The target is a bacterial protein containing an antitoxin Xre/MbcA/ParS-like toxin-binding domain. The site addressed here is a patch of helices and neighboring loops, and the binder is a nanobody of 116 residues. All the structures and binding effects that follow, however plausible, are computed predictions rather than measurements.

Target sequence: MINNAISDSLINNFLGLFTDTGEVKIEETRNFLSLSKVELASAFGLSQDQIREERMAAKTKERFAELATALEYVAETFDGDKTKTSFWLNTPNPNFGGATPKSLIIKGRYQKLLKFILAAKQGY

Starting nanobody: QVQLQESGGGLVQPGGSLRLSCAASGDVFSIGVIGWYRQSPGKQRELVATIWDDGSTNHVYSVKGRFTISRENAKNAWYLQMNSLKPEDTGVYYCHAVLKDGRESWGQGTQVTVSS

Folding the sequences together gives this model.
Amino acid sequence: MINNAISDSLINNFLGLFTDTGEVKIEETRNFLSLSKVELASAFGLSQDQIREERMAAKTKERFAELATALEYVAETFDGDKTKTSFWLNTPNPNFGGATPKSLIIKGRYQKLLKFILAAKQGY
Amino acid sequence: QVQLQESGGGLVQPGGSLRLSCAASGDVFSIGVIGWYRQSPGKQRELVATIWDDGSTNHVYSVKGRFTISRENAKNAWYLQMNSLKPEDTGVYYCHAVLKDGRESWGQGTQVTVSS
């Protein structure tokens, strides 16, 4: 369900998480989130070898693109302001039972974040 | 990179005051916002107050009027003045920095205990 919404959406690339041809920049995404390679791999249930670009499965690339899309949509809410975007990600949120949006990502639940942001952008 | 060091925690009686300090080193000119968070045992970390690089501040409702966040530019330091302390203010207080490029850093925390 979330995959179809992502494929149809325009993104502004405010955080620079995508190339000009629409491919996700995994290292840029990791750096923006202030995560180590170990932490990022763990969040996706993967080994570090599985997140290396030359070994990455197409489904895994798609999951990283979904995460990056969610982050770009959050940035769009803040008119591209990286400080406000990152601050929001680290702020406890009642819509997530008091958990931070970043904690959802670390726990491998980035799709919940994406669903929330897509609903908010559509006014639902 | 920015490194943060908290200090000023301790044991205090209800109604008392403490002043927490957050000293920053490294790329301090890239800091866009400083926040104070607190965490009680077994609970999630919660925001207490923020101060942005333009000087604007925000305090959560439960501490408004009792706590004041401030900065001292000459020392690259930020403070949380805590007055009229209550037992429910007990917890580990963390300084948090978000840089202008969106990267973030946490201090190691300082314990505040409010009890009789």
């Amino acid at each position: 369900m979330i995959n179809n919404a992502i494929s149809d959406s325009l993104i502004n690339n405010f955080l620079g998480l995508f190339t000009d041809t629409g491919e996700v920049k995994i290292e840029e995404t990791r750096n923006f989130l202030s995560l180590s390679k170990v932490e990022l791999a763990s969040a996706f249930g993967l080994s570090q070898d599985q997140i290396r670009e030359e070994r990455m499965a197409a489904k895994t690339k798609e999951r990283f693109a979904e995460l990056a899309t969610a982050l770009e949509y959050v940035a769009e809410t803040f008119d591209g302001d990286k400080t406000k975007t990152s601050f929001w990600l680290n702020t406890p949120n009642p819509n997530f039972g008091g958990a931070t949006p970043k904690s959802l990502i670390i726990k491998g639940r980035y799709q919940k974040l994406l669903k929330f942001i897509l609903a908010a952008k559509q006014g639902y | 990179q920015v490194q943060l060091q908290e200090s000023g925690g301790g044991l205090v009686q209800p109604g008392g005051s403490l002043r927490l300090s957050c000293a920053a080193s490294g790329d301090v000119f890239s800091i866009g916002v400083i926040g104070w968070y607190r965490q009680s045992p077994g609970k999630q970390r919660e925001l207490v107050a923020t101060i942005w690089d333009d000087g604007s501040t925000n305090h959560v409702y439960s501490v408004k009027g009792r706590f004041t966040i401030s900065r001292e530019n000459a020392k690259n330091a930020w403070y949380l003045q805590m007055n009229s302390l209550k037992p429910e203010d007990t917890g580990v207080y963390y300084c948090h920095a978000v840089l202008k490029d969106g990267r973030e850093s946490w201090g190691q925390g300082t314990q505040v205990t409010v009890s009789s």

Residues are numbered sequentially along each chain, not by an antibody scheme. The site centers on a target helix carrying K82, T83, K84, S86, F87 and N90. Around it lie the stretch from N31 to S34, loop residues including T91, P92, G98 and A99, and the helical K102.

In the starting model, the nanobody's L47, T50, W52 and V98 gather around target F87, while V33, W52 and V98 rest against target T83. Its framework residue Q44 reaches target G98 and A99. CDR3, the third of the nanobody's binding loops, adds backbone hydrogen bonds to target T83, S86 and S34, and a salt bridge to K102. Each trial alters the current lead, meaning the best design so far, and is judged against it.

Trial 1 makes the CDR3 substitution K100→T, replacing a lysine that only grazes target K82 and T83. The modelled interface improves, and this design becomes the current lead. Threonine touches the same residues just as lightly, but elsewhere the nanobody's framework Y37 gains a hydrogen bond to target T91. Removing a positive charge near K82 may ease repulsion and let the nanobody settle differently.

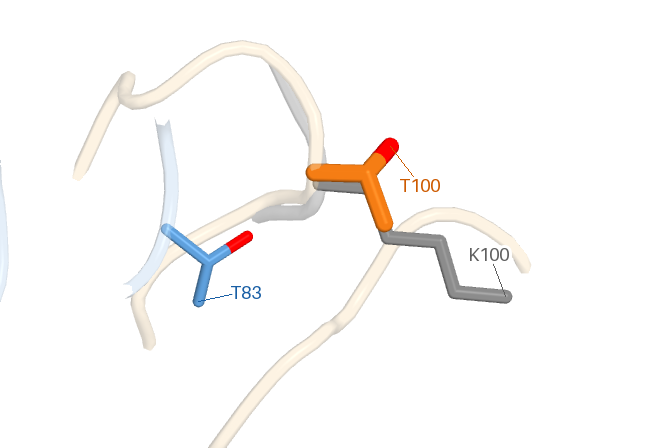
K100→T beside target T83, with the old side chain in gray, the new one in orange and the target in blue. Dashes in these pictures mark polar contacts in a single prediction; the text counts only contacts that most of the models share.

Trial 2 tries L99→D, at a CDR3 leucine whose backbone forms a hydrogen bond with target T83. Here the modelled interface deteriorates, so leucine stays. Aspartate keeps the backbone bond, but the nanobody's E104 no longer packs against target S34. That suggests the side chain at 99 can influence how the rest of the loop lies.

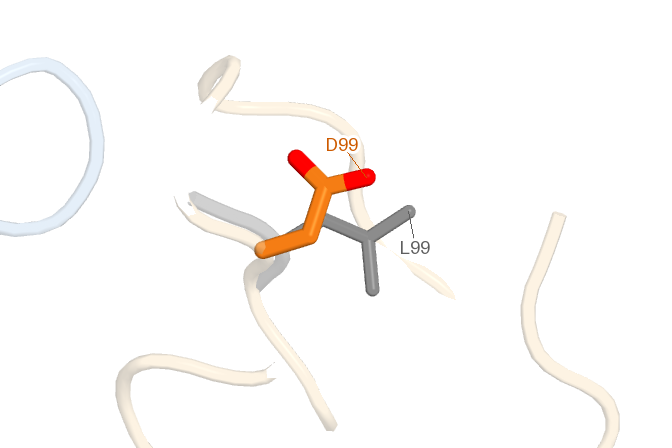
L99→D, with no target residue near enough to be drawn.

In trial 3, D101→E lengthens an acidic CDR3 side chain that lightly brushes target F32 and K82. The modelled interface deteriorates sharply, and the variant has no reliable bound arrangement from which to read contacts. Since the charge is unchanged, the loss may reflect geometry: aspartate often supports tight turns better than glutamate does.

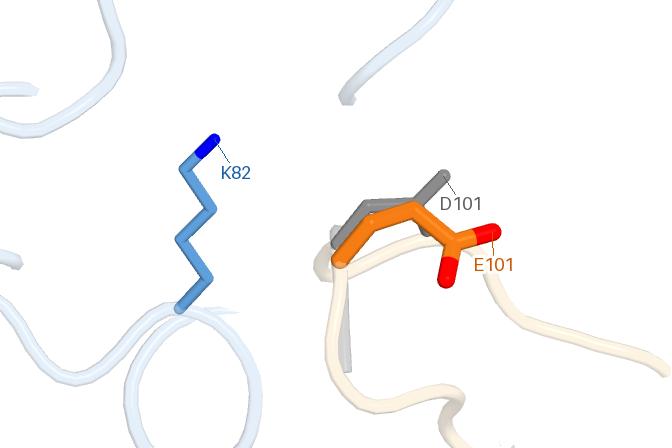
D101→E next to target K82.

Trial 4 is R103→N. In the current lead, this CDR3 arginine makes only glancing contact with target N31, F32 and S34. The result is a large deterioration of the modelled interface, and the nanobody can no longer be placed with confidence. Asparagine gives up both reach and positive charge, though the arginine's faint contacts do not explain so large an effect.

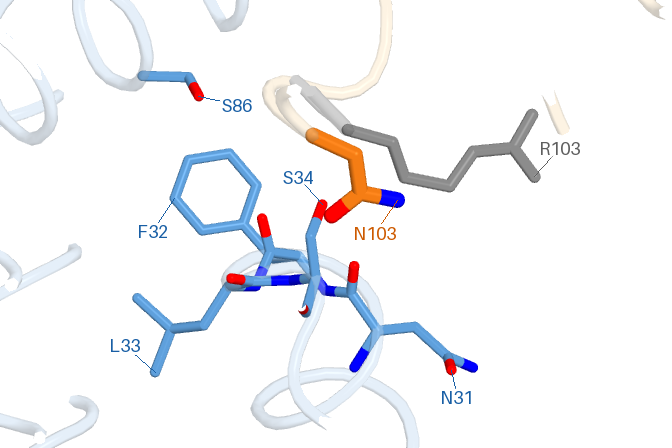
R103→N laid onto the earlier design's pose, with target N31, F32, L33, S34 and S86.

At the base of CDR3, the nanobody's H96 rests against target N90, and trial 5 changes it with H96→T. The modelled interface deteriorates severely, leaving no trustworthy pose. Threonine is shorter and branches close to the backbone, so it probably cannot supply the flat, polar surface that the histidine ring offers N90.

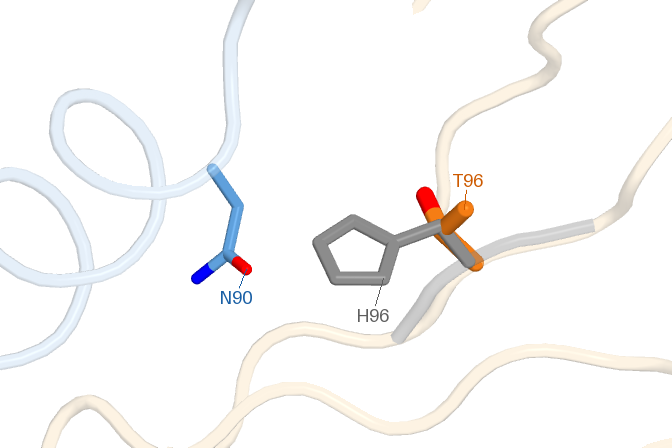
H96→T and target N90, with the variant placed on the earlier design's pose.

Trial 6 uses D101→Y to put an aromatic ring where aspartate skims target F32 and K82. Again the modelled interface deteriorates greatly, with no dependable placement. Glutamate kept the charge and tyrosine drops it, but both are larger than aspartate, which hints that this part of the loop needs a compact residue.

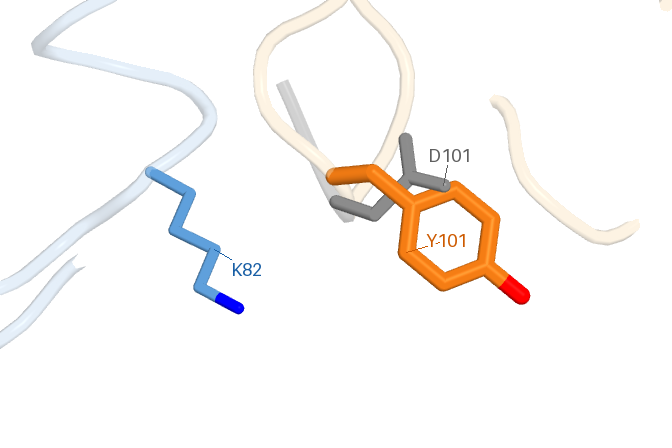
D101→Y near target K82, overlaid on the earlier design's pose.

With L99→V, trial 7 swaps one hydrophobic side chain for another at the residue whose backbone bonds to target T83. A steep deterioration of the modelled interface follows, and the binding mode becomes uncertain. Hydrophobic character alone seems insufficient here. Valine's branch next to the backbone may favor a different loop shape.

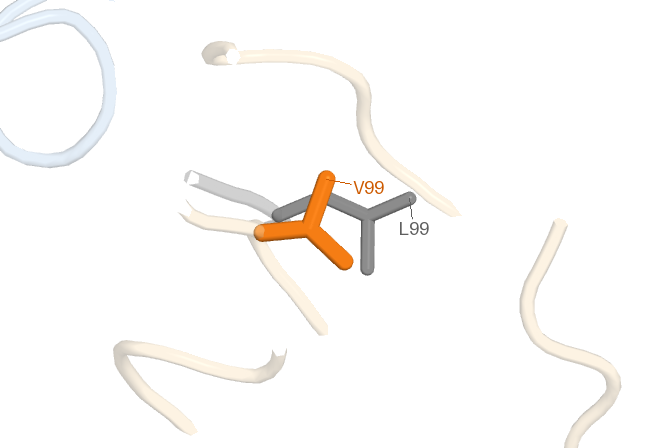
L99→V, shown without target residues because none lies close enough.

Trial 8 pairs G32→D in CDR1 with H96→S. The glycine just reaches target T83, and the histidine lies against target N90. Together they make the modelled interface deteriorate heavily, and no clear pose emerges. Losing the histidine ring could be enough, as trial 5 suggests, but a charged side chain at 32 could also crowd the helix. The two effects cannot be separated.

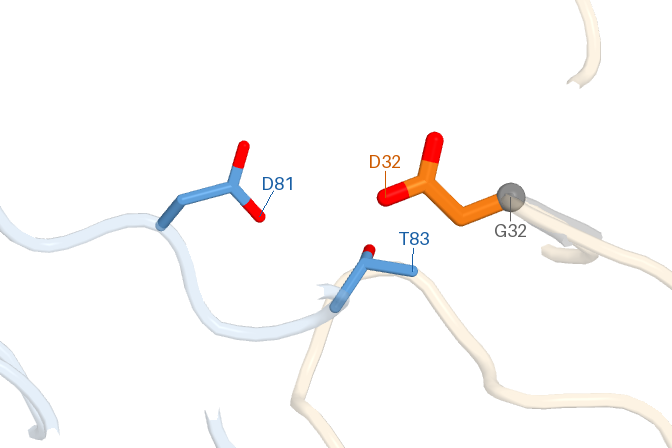
G32→D on the earlier design's pose, with target D81 and T83.

Trial 9 combines T100→K, restoring the original lysine, with R103→P. The threonine lightly touches target K82 and T83, and the arginine brushes target N31, F32 and S34. The modelled interface deteriorates by a wide margin, with no credible docking. The reversal presumably surrenders the earlier gain, while proline may constrain the backbone between the nanobody's G102 and E104, both of which hydrogen-bond to the target.

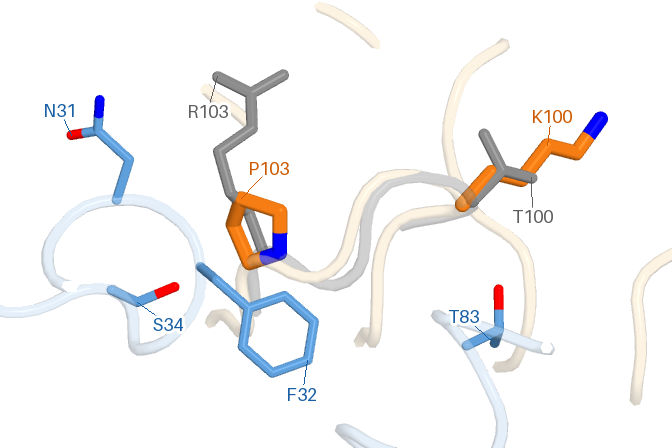
T100→K and R103→P superimposed on the earlier design's pose, beside target N31, F32, S34 and T83.

In trial 10, D101→E accompanies R103→P, changing two residues in loose contact with target F32 and its surroundings. The deterioration of the modelled interface is large, and the pose is unresolved. Glutamate at 101 was already very costly alone, so this says little about proline except that it offers no rescue.

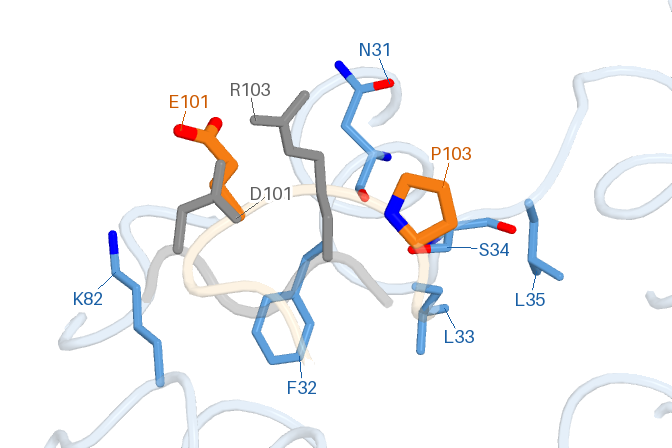
R103→P and D101→E on the earlier design's pose, with target N31, F32, L33, S34, L35 and K82.

Trial 11 brings together W52→L in CDR2 and G102→D in CDR3. The tryptophan lies across target T83, K84 and F87, while the glycine's backbone bonds to target S86. The modelled interface deteriorates drastically, leaving no secure placement. Leucine probably cannot cover as much of the helix as tryptophan's broad ring, and aspartate may not fit where glycine did. Either could be responsible.

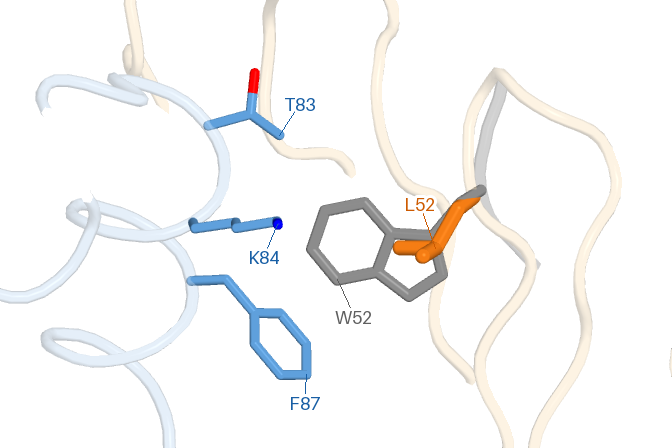
W52→L set on the earlier design's pose against target T83, K84 and F87.

Trial 12 tests H96→R, putting a long, positively charged side chain in place of the ring that meets target N90. The modelled interface deteriorates strongly, and no new contacts can be trusted. With both a smaller and a longer replacement faring poorly on their own, histidine's particular shape seems to be what suits this spot.

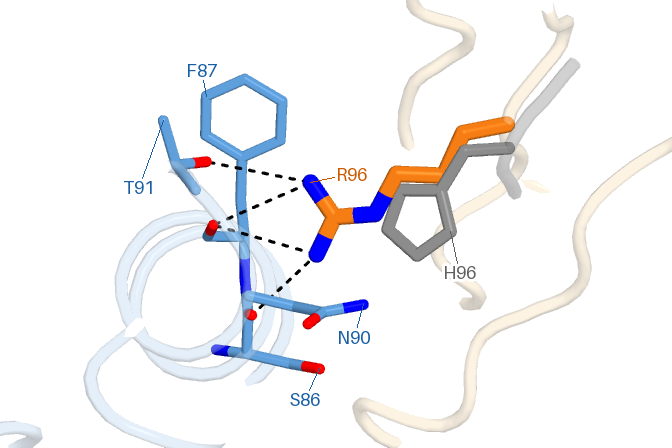
H96→R among target S86, F87, N90 and T91.

The substitutions in trial 13 are I34→M and T100→K. The CDR1 isoleucine has no lasting contact with the target, and the threonine only skirts target K82 and T83. This pair brings a major deterioration of the modelled interface, without a settled pose. Methionine might disturb the nanobody's own packing beneath CDR1, but its effect is mixed with that of the returning lysine.

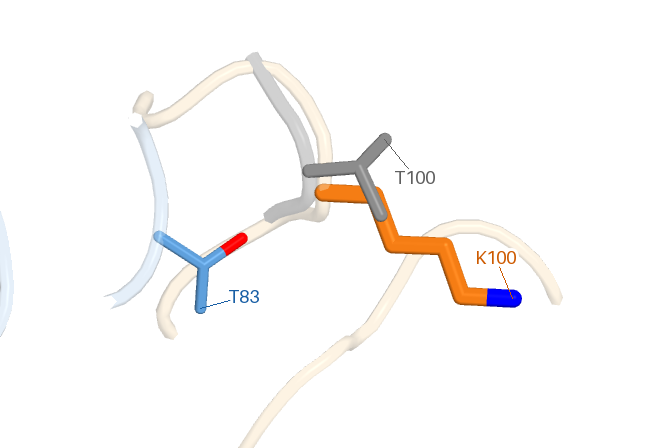
T100→K alongside target T83.

Trial 14 makes L99→Q, offering a neutral, polar side chain at the position that bonds through its backbone to target T83. The modelled interface deteriorates sharply, and the nanobody's position is left in doubt. Aspartate, valine and glutamine have little in common, so sensitivity of the loop's shape is a likelier explanation than any simple rule about charge or polarity.

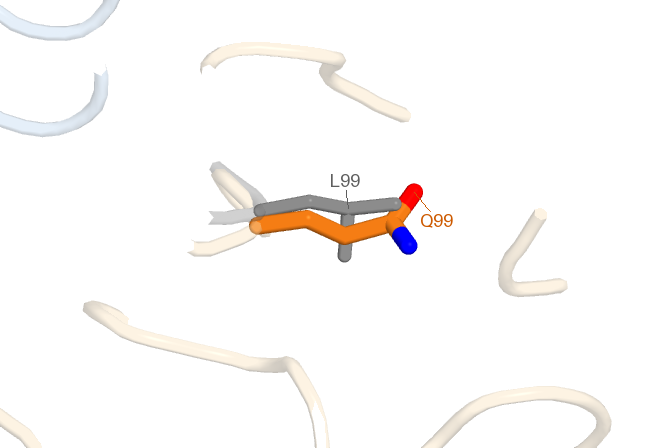
L99→Q, with no part of the target within drawing distance.

Trial 15 joins L99→N to R103→E, altering the backbone partner of target T83 and reversing a charge at the fringe of target N31, F32 and S34. Severe deterioration of the modelled interface results, with no convincing bound arrangement. Both positions have been sensitive to single substitutions, so the charge reversal cannot be singled out.

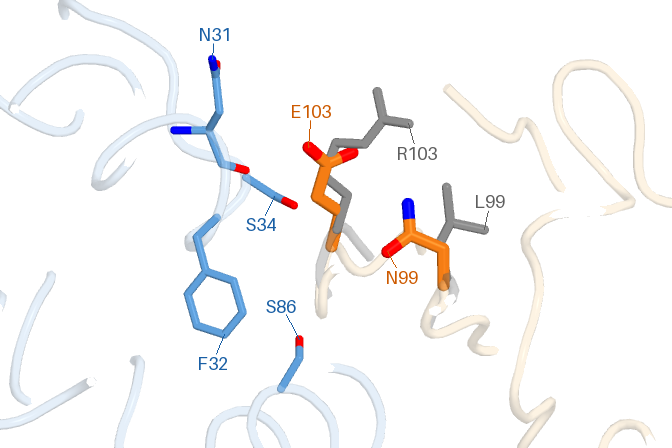
R103→E and L99→N mapped onto the earlier design's pose, with target N31, F32, S34 and S86.

In trial 16, T100→Y and G102→V add bulk to CDR3. The threonine sits loosely by target K82 and T83, and the glycine makes the backbone bond to target S86. The modelled interface deteriorates greatly and yields no reliable pose. Glycine can adopt backbone angles that valine strongly disfavors, which is one possible cause, and crowding by the tyrosine is another.

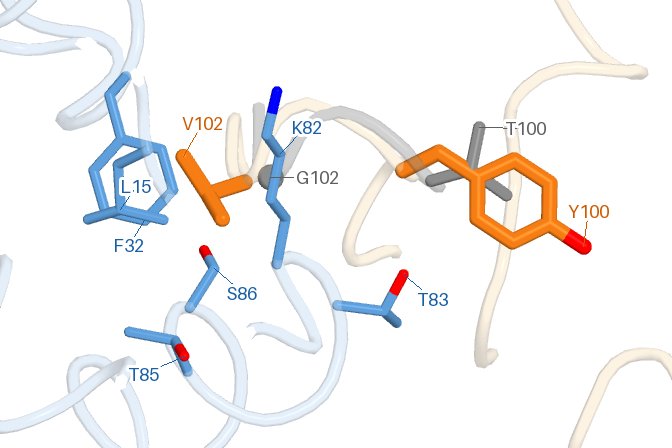
G102→V and T100→Y on the earlier design's pose, with target L15, F32, K82, T83, T85 and S86.

Trial 17 applies T100→A and R103→K, trimming the residue that grazes target K82 and T83 and exchanging the basic one near target N31, F32 and S34. The modelled interface deteriorates steeply, and no pose is well supported. Keeping a positive charge at 103 is not enough in this pairing. Arginine's shape or threonine's hydroxyl may help organize the loop, but the contacts leave that open.

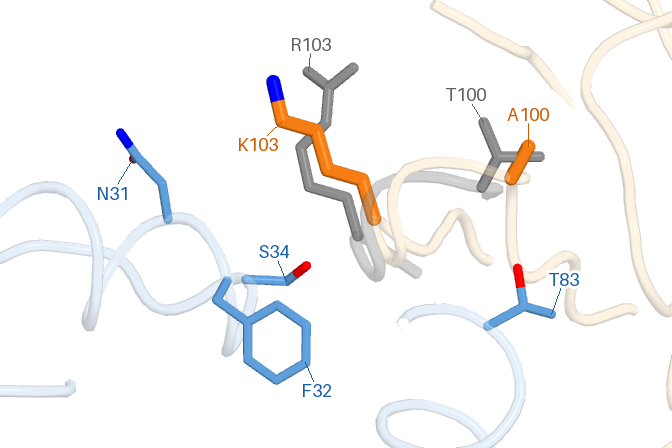
T100→A and R103→K with target N31, F32, S34 and T83.

Trial 18 shortens two CDR3 side chains through L99→A and E104→D. The leucine's backbone bonds to target T83. The glutamate bonds to target S34 through its backbone, lies against S34 and N90, and forms the salt bridge with target K102. The modelled interface improves greatly, and both substitutions join T100 in the current lead.

The nanobody's A99 retains the bond to T83. Its D104 keeps the backbone bond and the salt bridge, and trades glutamate's packing for a side-chain hydrogen bond to S34. The shorter acid may sit better between the serine and the lysine, while alanine may let the loop relax. Neither substitution was tried alone, so the credit belongs to the pair.

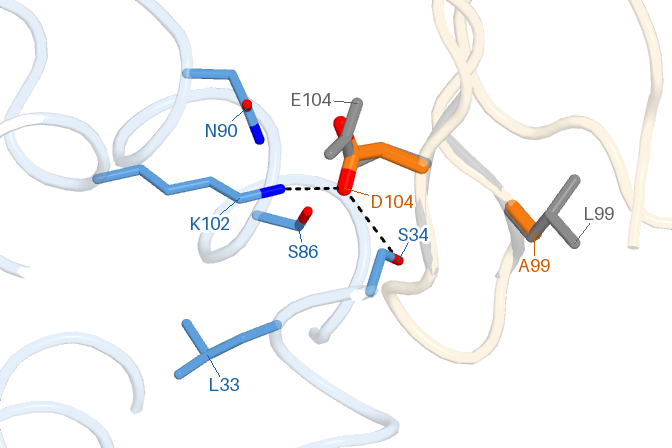
E104→D and L99→A with target L33, S34, S86, N90 and K102.

The best design overall is the one from trial 18, carrying L99→A, K100→T and E104→D. Its modelled interface is greatly improved over the start, although confidence in the predicted arrangement is only moderate.

Final nanobody: QVQLQESGGGLVQPGGSLRLSCAASGDVFSIGVIGWYRQSPGKQRELVATIWDDGSTNHVYSVKGRFTISRENAKNAWYLQMNSLKPEDTGVYYCHAVATDGRDSWGQGTQVTVSS

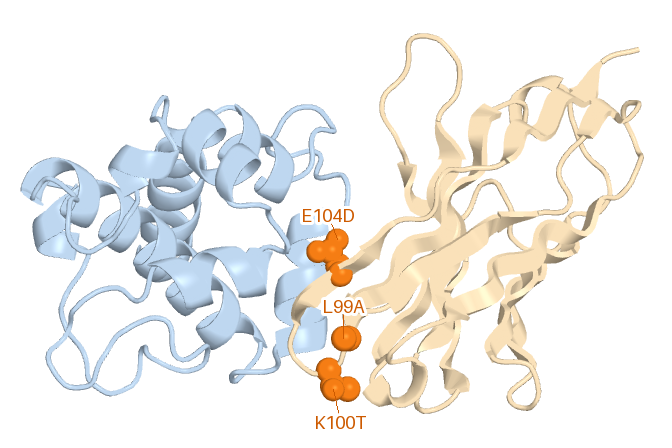
The whole final complex, with the target in pale blue, the nanobody in pale orange and the side chains that differ from the start as orange spheres.

Against this target, the predictions favor a binder that covers the helix around T83 and F87 with mostly hydrophobic side chains. The nanobody does so with V33, L47, T50, V98 and the broad ring of W52, though that evidence comes mainly from modelled contacts, since none was changed alone. Histidine is preferred at binder position 96, against target N90. The framework extends the interface with polar groups, Y37 meeting target T91 and P92, and Q44 meeting target G98 and A99.

In CDR3, the predictions favor a loop that presents its backbone at positions 99, 102 and 104 to target T83, S86 and S34, respectively. The best combination has alanine at 99 together with aspartate at 104, whose short acidic side chain reaches both S34 and K102 on the target. Between them it has neutral threonine at 100, compact aspartate at 101, glycine at 102 and arginine at 103, against target N31.

The models argue against lysine at binder position 100, larger residues at 101, aspartate, valine or glutamine at 99, and the replacements tried for H96 and R103. Changing W52 or G102 also looks risky, though each was altered only as part of a pair. Above all, avoid treating a lightly touching CDR3 residue as free to change: even a conservative swap there can undo the predicted binding, probably by reshaping the loop that carries the hydrogen bonds.